Scientist: The target is the ribosome-associated translation inhibitor RaiA from Pelagicoccus, or possibly one domain of it: MHVQTIDGRLPIQVETVNLKLRNHFKEALLGKACRLFRRHSQLLGVKLRVRREETGTSPSRYLATVQLVLPGYDRIVVKKGERLPNLLSETLEVAGRQLRRRARALRAKKRS

The starting binder is a nanobody, numbered sequentially along its chain: EVQLVESGGGLVQAGGSLRLSCVASGITVSDSFLAWYRQPPGNERDWVATIFRGRIQYADSVKGRFTVSRDNAKNTLYLQMNSLEPEDTATYYCWDIENTIWGQGTLVTVSS

Co-folded model of the target and the binder:
């Protein structure tokens, strides 16, 4: 049996403020976040935070934050929007682009 | 095509131990994002633990009492549950996070 136990934080976290996500939607978000780990071996954690803003006006506005835990500096992506599923998908896409840019930059430094 | 089959549940006295198994097909346990969840009677599913490659994380409520392990040759994920309490009574599920596939569950009943 090949077993390794590592005591630490969940590598993917979803936090909400002023809203409740349905479980099925949380599950889909976790799936999308997992694909970042598969593609980026240096990624140590992903923290997704979603806040519904207290504007008192319609439509509701949301703030999505994706924190990428990495060796060295973390990377943080923040986006605002009115359509929560689109917002979350777009924020994760931006996070993926930042990870790809970082990987290219590291390869370029190694070459010099 | 992905299937997860849980087993090992049963009736046990408080303070006792059980080991649950999750046999996988259609995926490789050592290279998958897998989780244990549990659903107490009349309640929503609660996260128990997540494993990806060599990284394991536990819910605070089970930390120190439950241990996740795997057997790559048998393509099987395990949950060793020690120091069981009546509050641990639930149907336990194995979950493939990326493919959003759940097993059928195995019932664990902890009596006083």
């Amino acid at each position: 049996m090949h077993v390794q136990t590592i005591d630490g934080r969940l590598p993917i976290q979803v936090e909400t403020v002023n809203l409740k996500l349905r479980n099925h939607f949380k599950e889909a978000l976790l799936g999308k976040a997992c694909r970042l780990f598969r593609r980026h071996s240096q990624l140590l954690g992903v923290k997704l935070r979603v806040r519904r803003e207290e504007t008192g006006t319609s439509p509701s506005r949301y703030l999505a934050t994706v924190q990428l835990v990495l060796p060295g500096y973390d990377r943080i992506v923040v986006k605002k929007g009115e359509r929560l599923p689109n917002l979350l998908s777009e924020t994760l896409e931006v996070a993926g682009r930042q990870l790809r840019r970082r990987a290219r930059a590291l390869r370029a430094k190694k070459r010099s | 095509e992905v299937q997860l089959v849980e087993s090992g549940g049963g009736l046990v006295q408080a303070g006792g131990s059980l080991r649950l198994s999750c046999v996988a097909s259609g995926i490789t346990v050592s290279d998958s994002f897998l989780a244990w969840y549990r659903q107490p009677p009349g309640n929503e599913r609660d996260w128990v633990a997540t494993i990806f490659r060599g990284r394991i994380q536990y819910a605070d409520s089970v930390k120190g009492r439950f241990t996740v392990s795997r057997d790559n040759a048998k393509n099987t994920l395990y949950l060793q549950m020690n120091s069981l309490e009546p509050e641990d009574t639930a149907t336990y599920y194995c979950w493939d996070i990326e493919n959003t596939i759940w097993g059928q569950g195995t019932l664990v009943t902890v009596s006083s």

Where does it sit?

Colleague: It spans the target's N-terminal strand and loop, including Leu10 and Pro11, and a helix face running from Glu27 to Arg38. Every structure and effect here comes from computer prediction, not measurement.

Scientist: What about tyrosine 58 to aspartate? That CDR2 residue has no steady target contact.

Colleague: The calculation is indifferent. Asp58 makes no lasting contact either, though the pose shifts. The starting design remains the current lead.

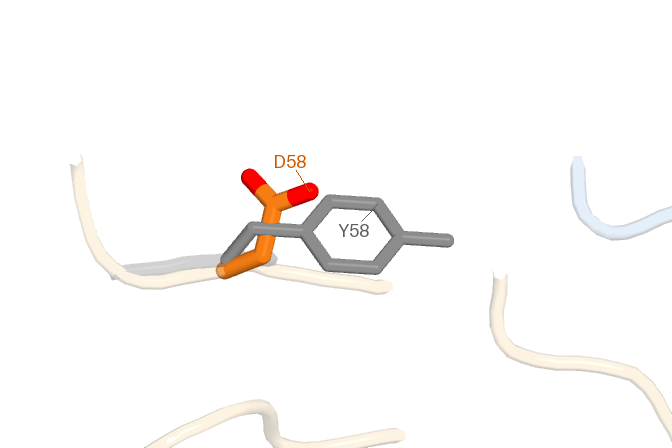
Tyrosine 58 to aspartate, with the old binder overlaid on the new pose and no target residue near enough to draw; close-ups show old side chains gray, new ones orange and target residues blue. Only one of the repeated predictions is pictured each time, with dashes for its possible hydrogen bonds; the description keeps to bonds found in a majority of the models.

Scientist: In CDR3, Glu98 rests on target Cys34 and forms a salt bridge with target Arg38. How does glutamate 98 to aspartate fare?

Colleague: It is disfavored, and no reliable pose emerges. Aspartate keeps the charge but is one carbon shorter, so it may not reach the arginine.

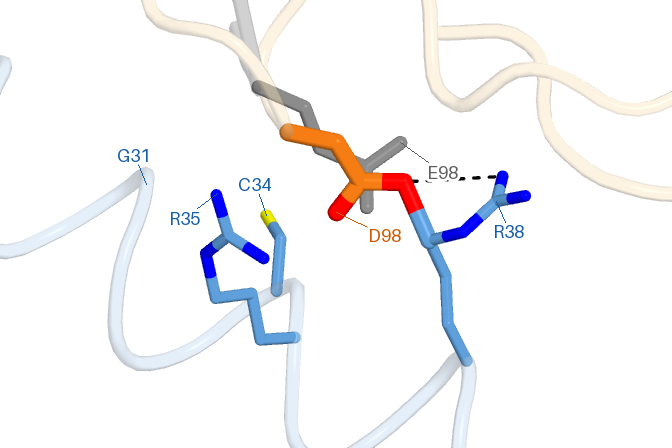
Glutamate 98 to aspartate, with target Gly31, Cys34, Arg35 and Arg38.

Scientist: Take isoleucine 56 to methionine with tryptophan 95 to histidine. Ile56 in CDR2 has no steady contact, while Trp95 in CDR3 lies against target Glu27 and Leu30.

Colleague: That comes out about level, so neither edit is kept. The pose moves, Met56 grazes target Ile6, and His95 has no lasting contact. Binder Phe33 picks up target Pro11, perhaps offsetting the loss.

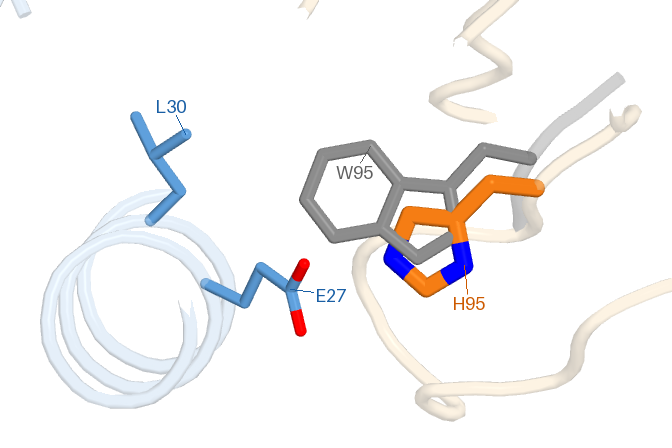
Tryptophan 95 to histidine, with target Glu27 and Leu30.

Scientist: And glutamine 57 to tyrosine with tyrosine 58 to glutamine? Gln57 in CDR2 touches target Arg9, Leu10 and Pro11, hydrogen-bonding to the backbone of the first two. Tyr58 has no steady partner.

Colleague: The calculation favors this variant, and it becomes the current lead. Tyr57 packs against target Ile6, Arg9 and Pro11. Gln58 meets target Thr5 and forms a backbone hydrogen bond with target Gly8. A ring plausibly suits that largely nonpolar patch, but the edits share the credit.

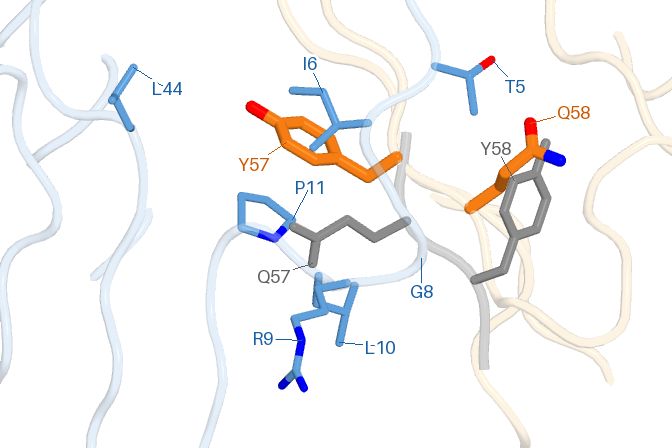
Glutamine 57 to tyrosine and tyrosine 58 to glutamine, with target Thr5, Ile6, Gly8, Pro11 and neighbors.

Scientist: What of glutamate 98 to histidine? Glu98 now contacts target Cys34, Arg35 and Arg38, salt bridge included.

Colleague: Strongly disfavored, with no dependable pose. Histidine offers the arginine no negative charge, a likely cause.

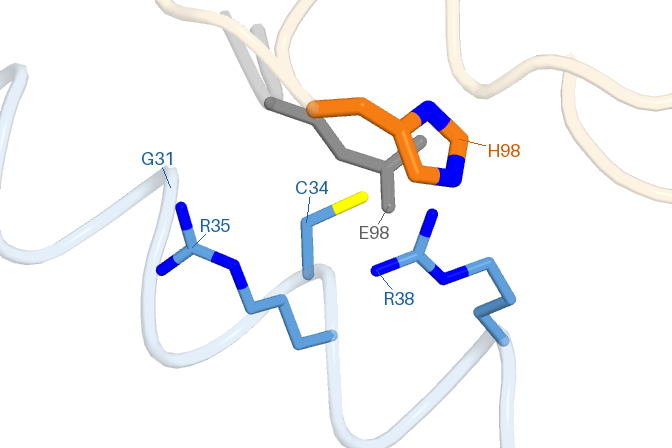
Glutamate 98 to histidine, with target Cys34, Arg35 and Arg38.

Scientist: Ile56 now touches target Val3 and pairs its backbone with target Gln4 and Ile6. What does isoleucine 56 to serine do?

Colleague: It makes little difference, and the current lead stays. Ser56 loses those contacts as the pose shifts, while binder Arg53 gains a hydrogen bond to the backbone of target Phe37. Isoleucine seems dispensable here.

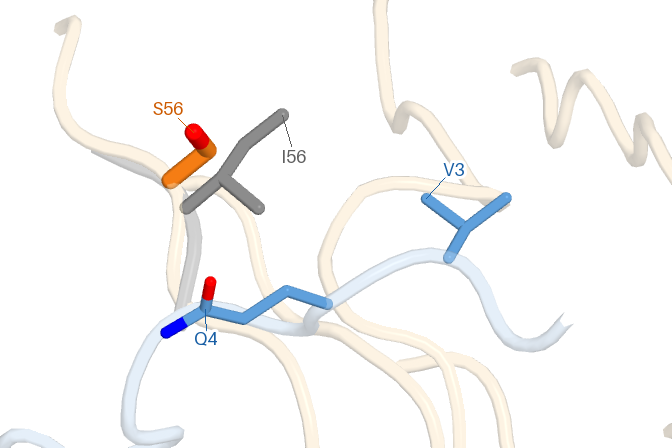
Isoleucine 56 to serine, with target Val3 and Gln4.

Scientist: Consider aspartate 31 to threonine with glycine 54 to aspartate. Asp31 in CDR1 has a salt bridge and a backbone hydrogen bond with target Arg38. Gly54 in CDR2 just brushes target Met1, Val3 and Gln4.

Colleague: This pair is favored and carried forward. Thr31 keeps the hydrogen bond without the salt bridge. Asp54 rests on target Met1 and pairs backbones with target Gln4, to which binder Arg55 also hydrogen-bonds. Better strand pairing may explain it, though neither edit is isolated.

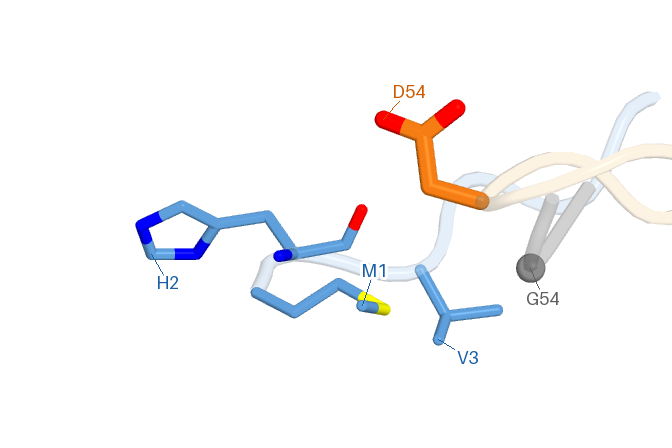
Glycine 54 to aspartate, with target Met1, His2 and Val3.

Scientist: Suppose we revert two positions, aspartate 54 to glycine and tyrosine 57 to glutamine. Asp54 has those strand contacts, and Tyr57 touches target Ile6 and Pro11 while hydrogen-bonding to the backbone of target Leu44.

Colleague: The calculation heavily disfavors that and settles on no clear pose. Removing both footholds probably loosens CDR2.

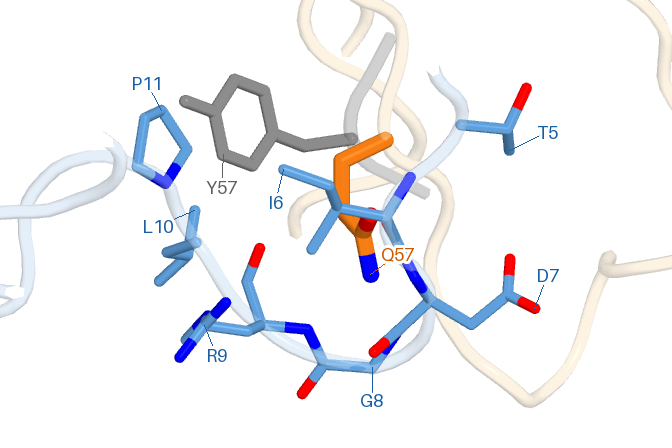
Tyrosine 57 to glutamine, overlaid on the earlier design's pose, with target Thr5 through Pro11.

Scientist: How about tyrosine 57 to alanine with isoleucine 97 to valine? Tyr57 has the same partners, and Ile97 in CDR3 sits against target Leu30 and Cys34.

Colleague: It is disfavored by a wide margin. Val97 retains both contacts, but Ala57 touches only target Arg9 and Leu10, and binder Asp54 loses its backbone pairing. The missing ring is the likelier cause, though valine may contribute.

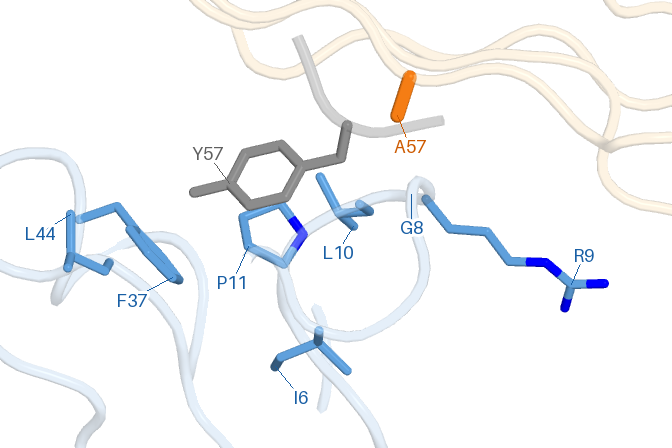
Tyrosine 57 to alanine, with target Ile6, Pro11, Leu44 and neighbors.

Scientist: And tyrosine 57 to lysine alone, at that spot between target Ile6, Pro11 and Leu44?

Colleague: Sharply disfavored, without a trustworthy pose. A flexible, charged chain is presumably a poor match for those nonpolar neighbors.

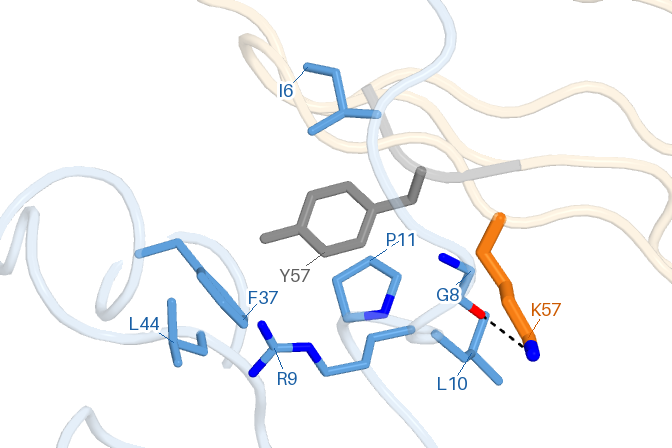
Tyrosine 57 to lysine, with target Ile6, Pro11, Leu44 and neighbors.

Scientist: Phe52 in CDR2 leans on target Phe37 and Arg38. What happens with phenylalanine 52 to leucine?

Colleague: Leucine is favored, giving a new current lead. It lies against target Pro11 and Phe37. Binder Phe33 trades target Pro11 for Arg38, and binder Arg53 hydrogen-bonds to the backbone of target Phe37, no longer crowding the like charge of target Arg38. The smaller hydrophobic side chain may let its neighbors settle better.

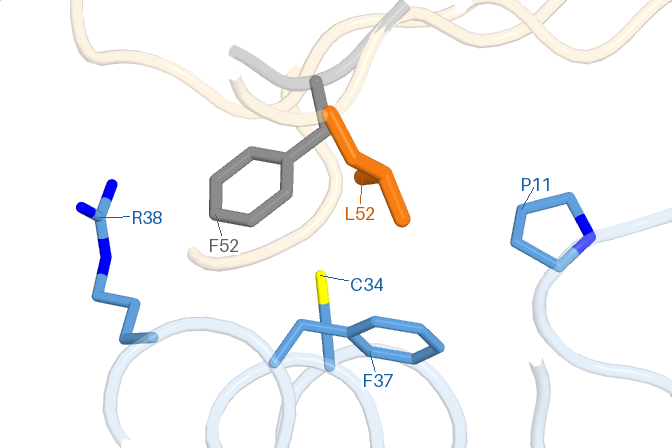
Phenylalanine 52 to leucine, with target Pro11, Cys34, Phe37 and Arg38.

Scientist: Tyr57 now packs against target Leu44 as well as Ile6 and Pro11, and keeps its hydrogen bond. What about tyrosine 57 to histidine?

Colleague: The calculation strongly disfavors it. His57 holds only target Pro11, and binder Asp54 and Ile56 lose their backbone bonds to target Gln4. The smaller, more polar ring apparently cannot brace the loop.

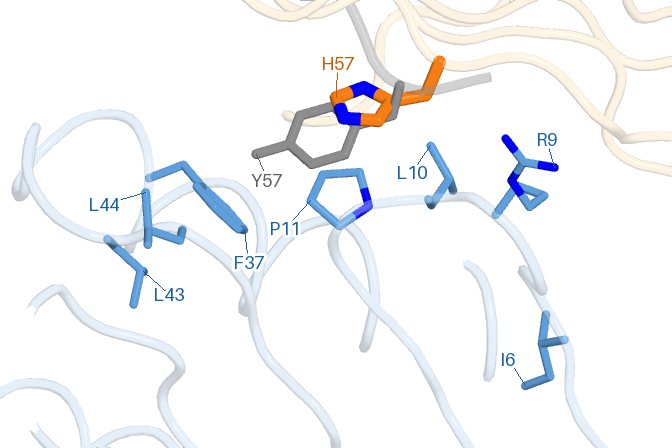
Tyrosine 57 to histidine, with target Ile6, Pro11, Leu44 and neighbors.

Scientist: Take phenylalanine 33 to glutamine with leucine 52 to lysine. Phe33 in CDR1 covers target Cys34, Phe37 and Arg38, and Leu52 covers target Pro11 and Phe37.

Colleague: That variant is heavily disfavored, and its placement is uncertain. Both edits put polar groups against a hydrophobic patch, and lysine adds positive charge near target Arg38. Either could be responsible.

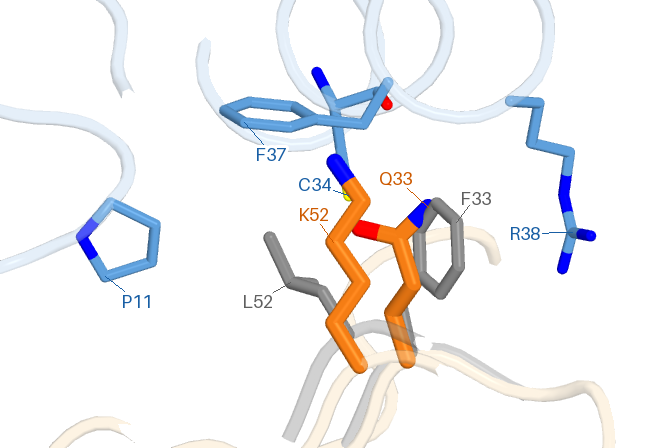
Phenylalanine 33 to glutamine and leucine 52 to lysine, overlaid on the earlier design's pose, with target Pro11, Cys34, Phe37 and Arg38.

Scientist: What does glutamate 98 to aspartate do in the current lead? Glu98 still touches target Cys34 and bridges to target Arg38.

Colleague: Here it is strongly disfavored, again with no reliable pose. Together with the histidine result, that suggests both reach and charge matter.

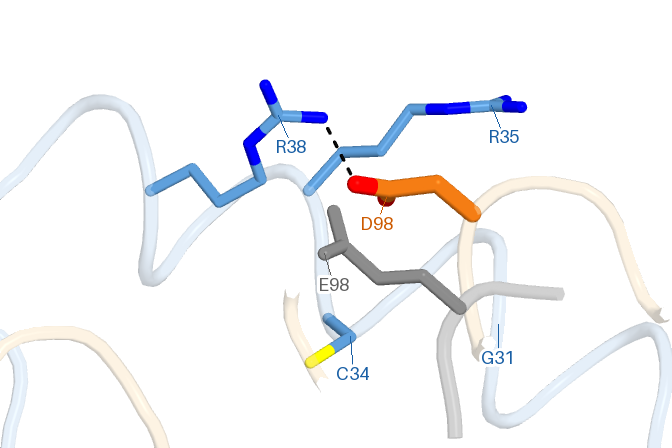
Glutamate 98 to aspartate, with target Gly31, Cys34, Arg35 and Arg38.

Scientist: And tyrosine 57 to tryptophan, where tyrosine meets target Ile6, Pro11 and Leu44?

Colleague: Tryptophan is disfavored. It keeps target Ile6, Pro11 and the hydrogen bond to Leu44, and swaps packing on Leu44 for Phe37. But binder Leu52 loses target Pro11, and binder Arg53 is back near target Arg38's charge. The extra bulk probably disturbs its neighbors.

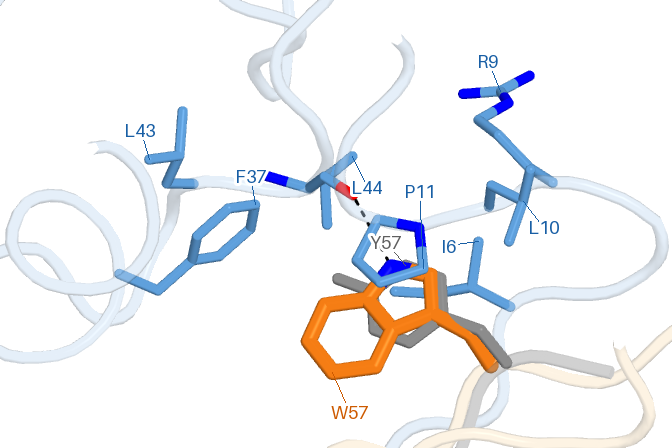
Tyrosine 57 to tryptophan, with target Ile6, Pro11, Phe37 and Leu44.

Scientist: How about phenylalanine 33 to tyrosine with leucine 52 to serine? Both old residues touch target Phe37, with target Cys34 and Arg38 on one side and Pro11 on the other.

Colleague: The calculation disfavors this greatly and finds no convincing pose. Serine gives up nonpolar bulk and tyrosine may bury a hydroxyl, but their effects cannot be separated.

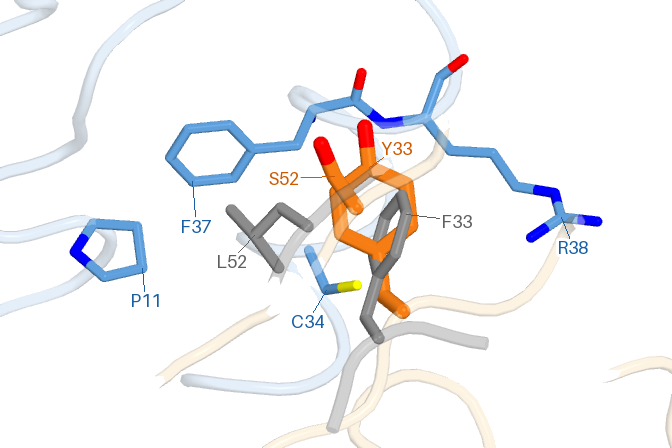
Phenylalanine 33 to tyrosine and leucine 52 to serine, with target Pro11, Cys34, Phe37 and Arg38.

Scientist: What of tyrosine 57 to phenylalanine? The tyrosine packs among target Ile6, Pro11 and Leu44 and hydrogen-bonds to that leucine's backbone.

Colleague: It is disfavored. Phe57 keeps target Ile6 and Pro11 but loses Leu44 entirely. The ring seems to supply much of the benefit, and the hydroxyl the rest.

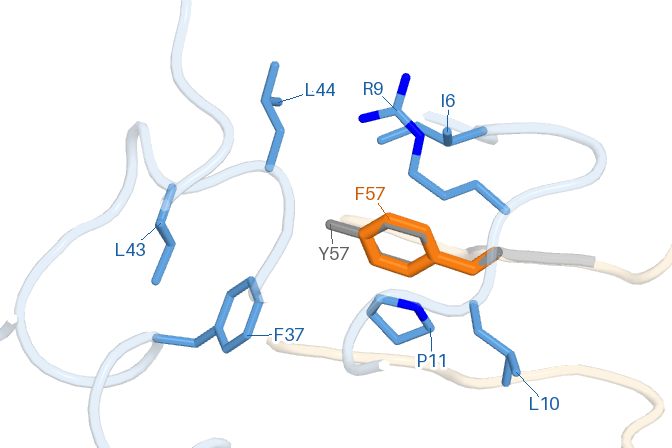
Tyrosine 57 to phenylalanine, with target Ile6, Pro11, Leu44 and neighbors.

Scientist: And threonine 50 to valine with aspartate 54 to phenylalanine? Thr50 in CDR2 touches target Pro11, and Asp54 pairs backbones with target Gln4.

Colleague: The pair is disfavored. Both contacts survive and Phe54 adds target Met1, although binder Tyr57 stops packing against target Leu44. The contacts don't clearly explain the drop.

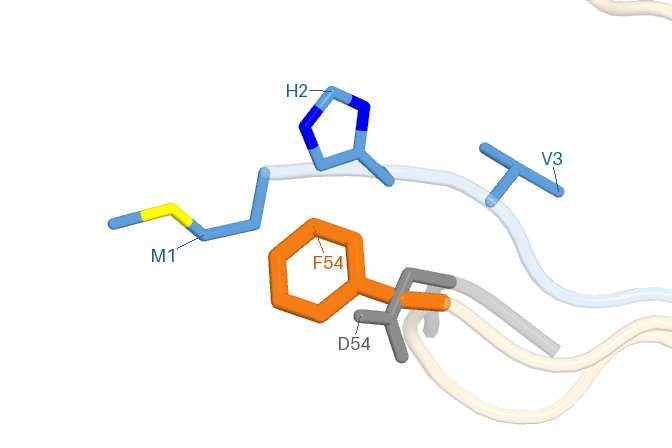
Aspartate 54 to phenylalanine, with target Met1, His2 and Val3.

Scientist: Which design is best overall?

Colleague: The one carrying Thr31, Leu52, Asp54, Tyr57 and Gln58: EVQLVESGGGLVQAGGSLRLSCVASGITVSTSFLAWYRQPPGNERDWVATILRDRIYQADSVKGRFTVSRDNAKNTLYLQMNSLEPEDTATYYCWDIENTIWGQGTLVTVSS

The calculation favors it strongly over the start, with moderate confidence in the predicted interface.

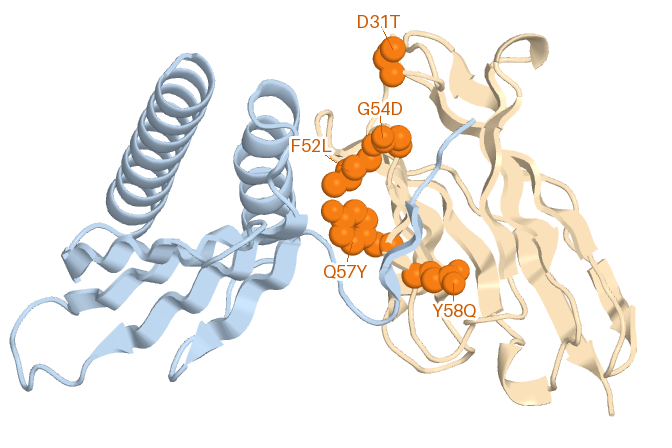
The whole final complex, target pale blue and binder pale orange, with side chains that differ from the start as orange spheres.

Scientist: So what does this target want from a binder?

Colleague: The predictions favor a CDR2 whose backbone pairs with target Gln4, Ile6 and Gly8, braced by tyrosine at binder position 57, which combines nonpolar packing with a hydrogen bond to target Leu44. They favor hydrophobic cover for target Phe37, from phenylalanine at binder position 33 and leucine at 52, and glutamate at binder position 98 to reach target Arg38. Binder positions 56 and 95 looked more forgiving in earlier leads. They argue against shortening or neutralizing Glu98, making 33 and 52 more polar together, and giving 57 a smaller, larger or charged side chain, or one without its hydroxyl.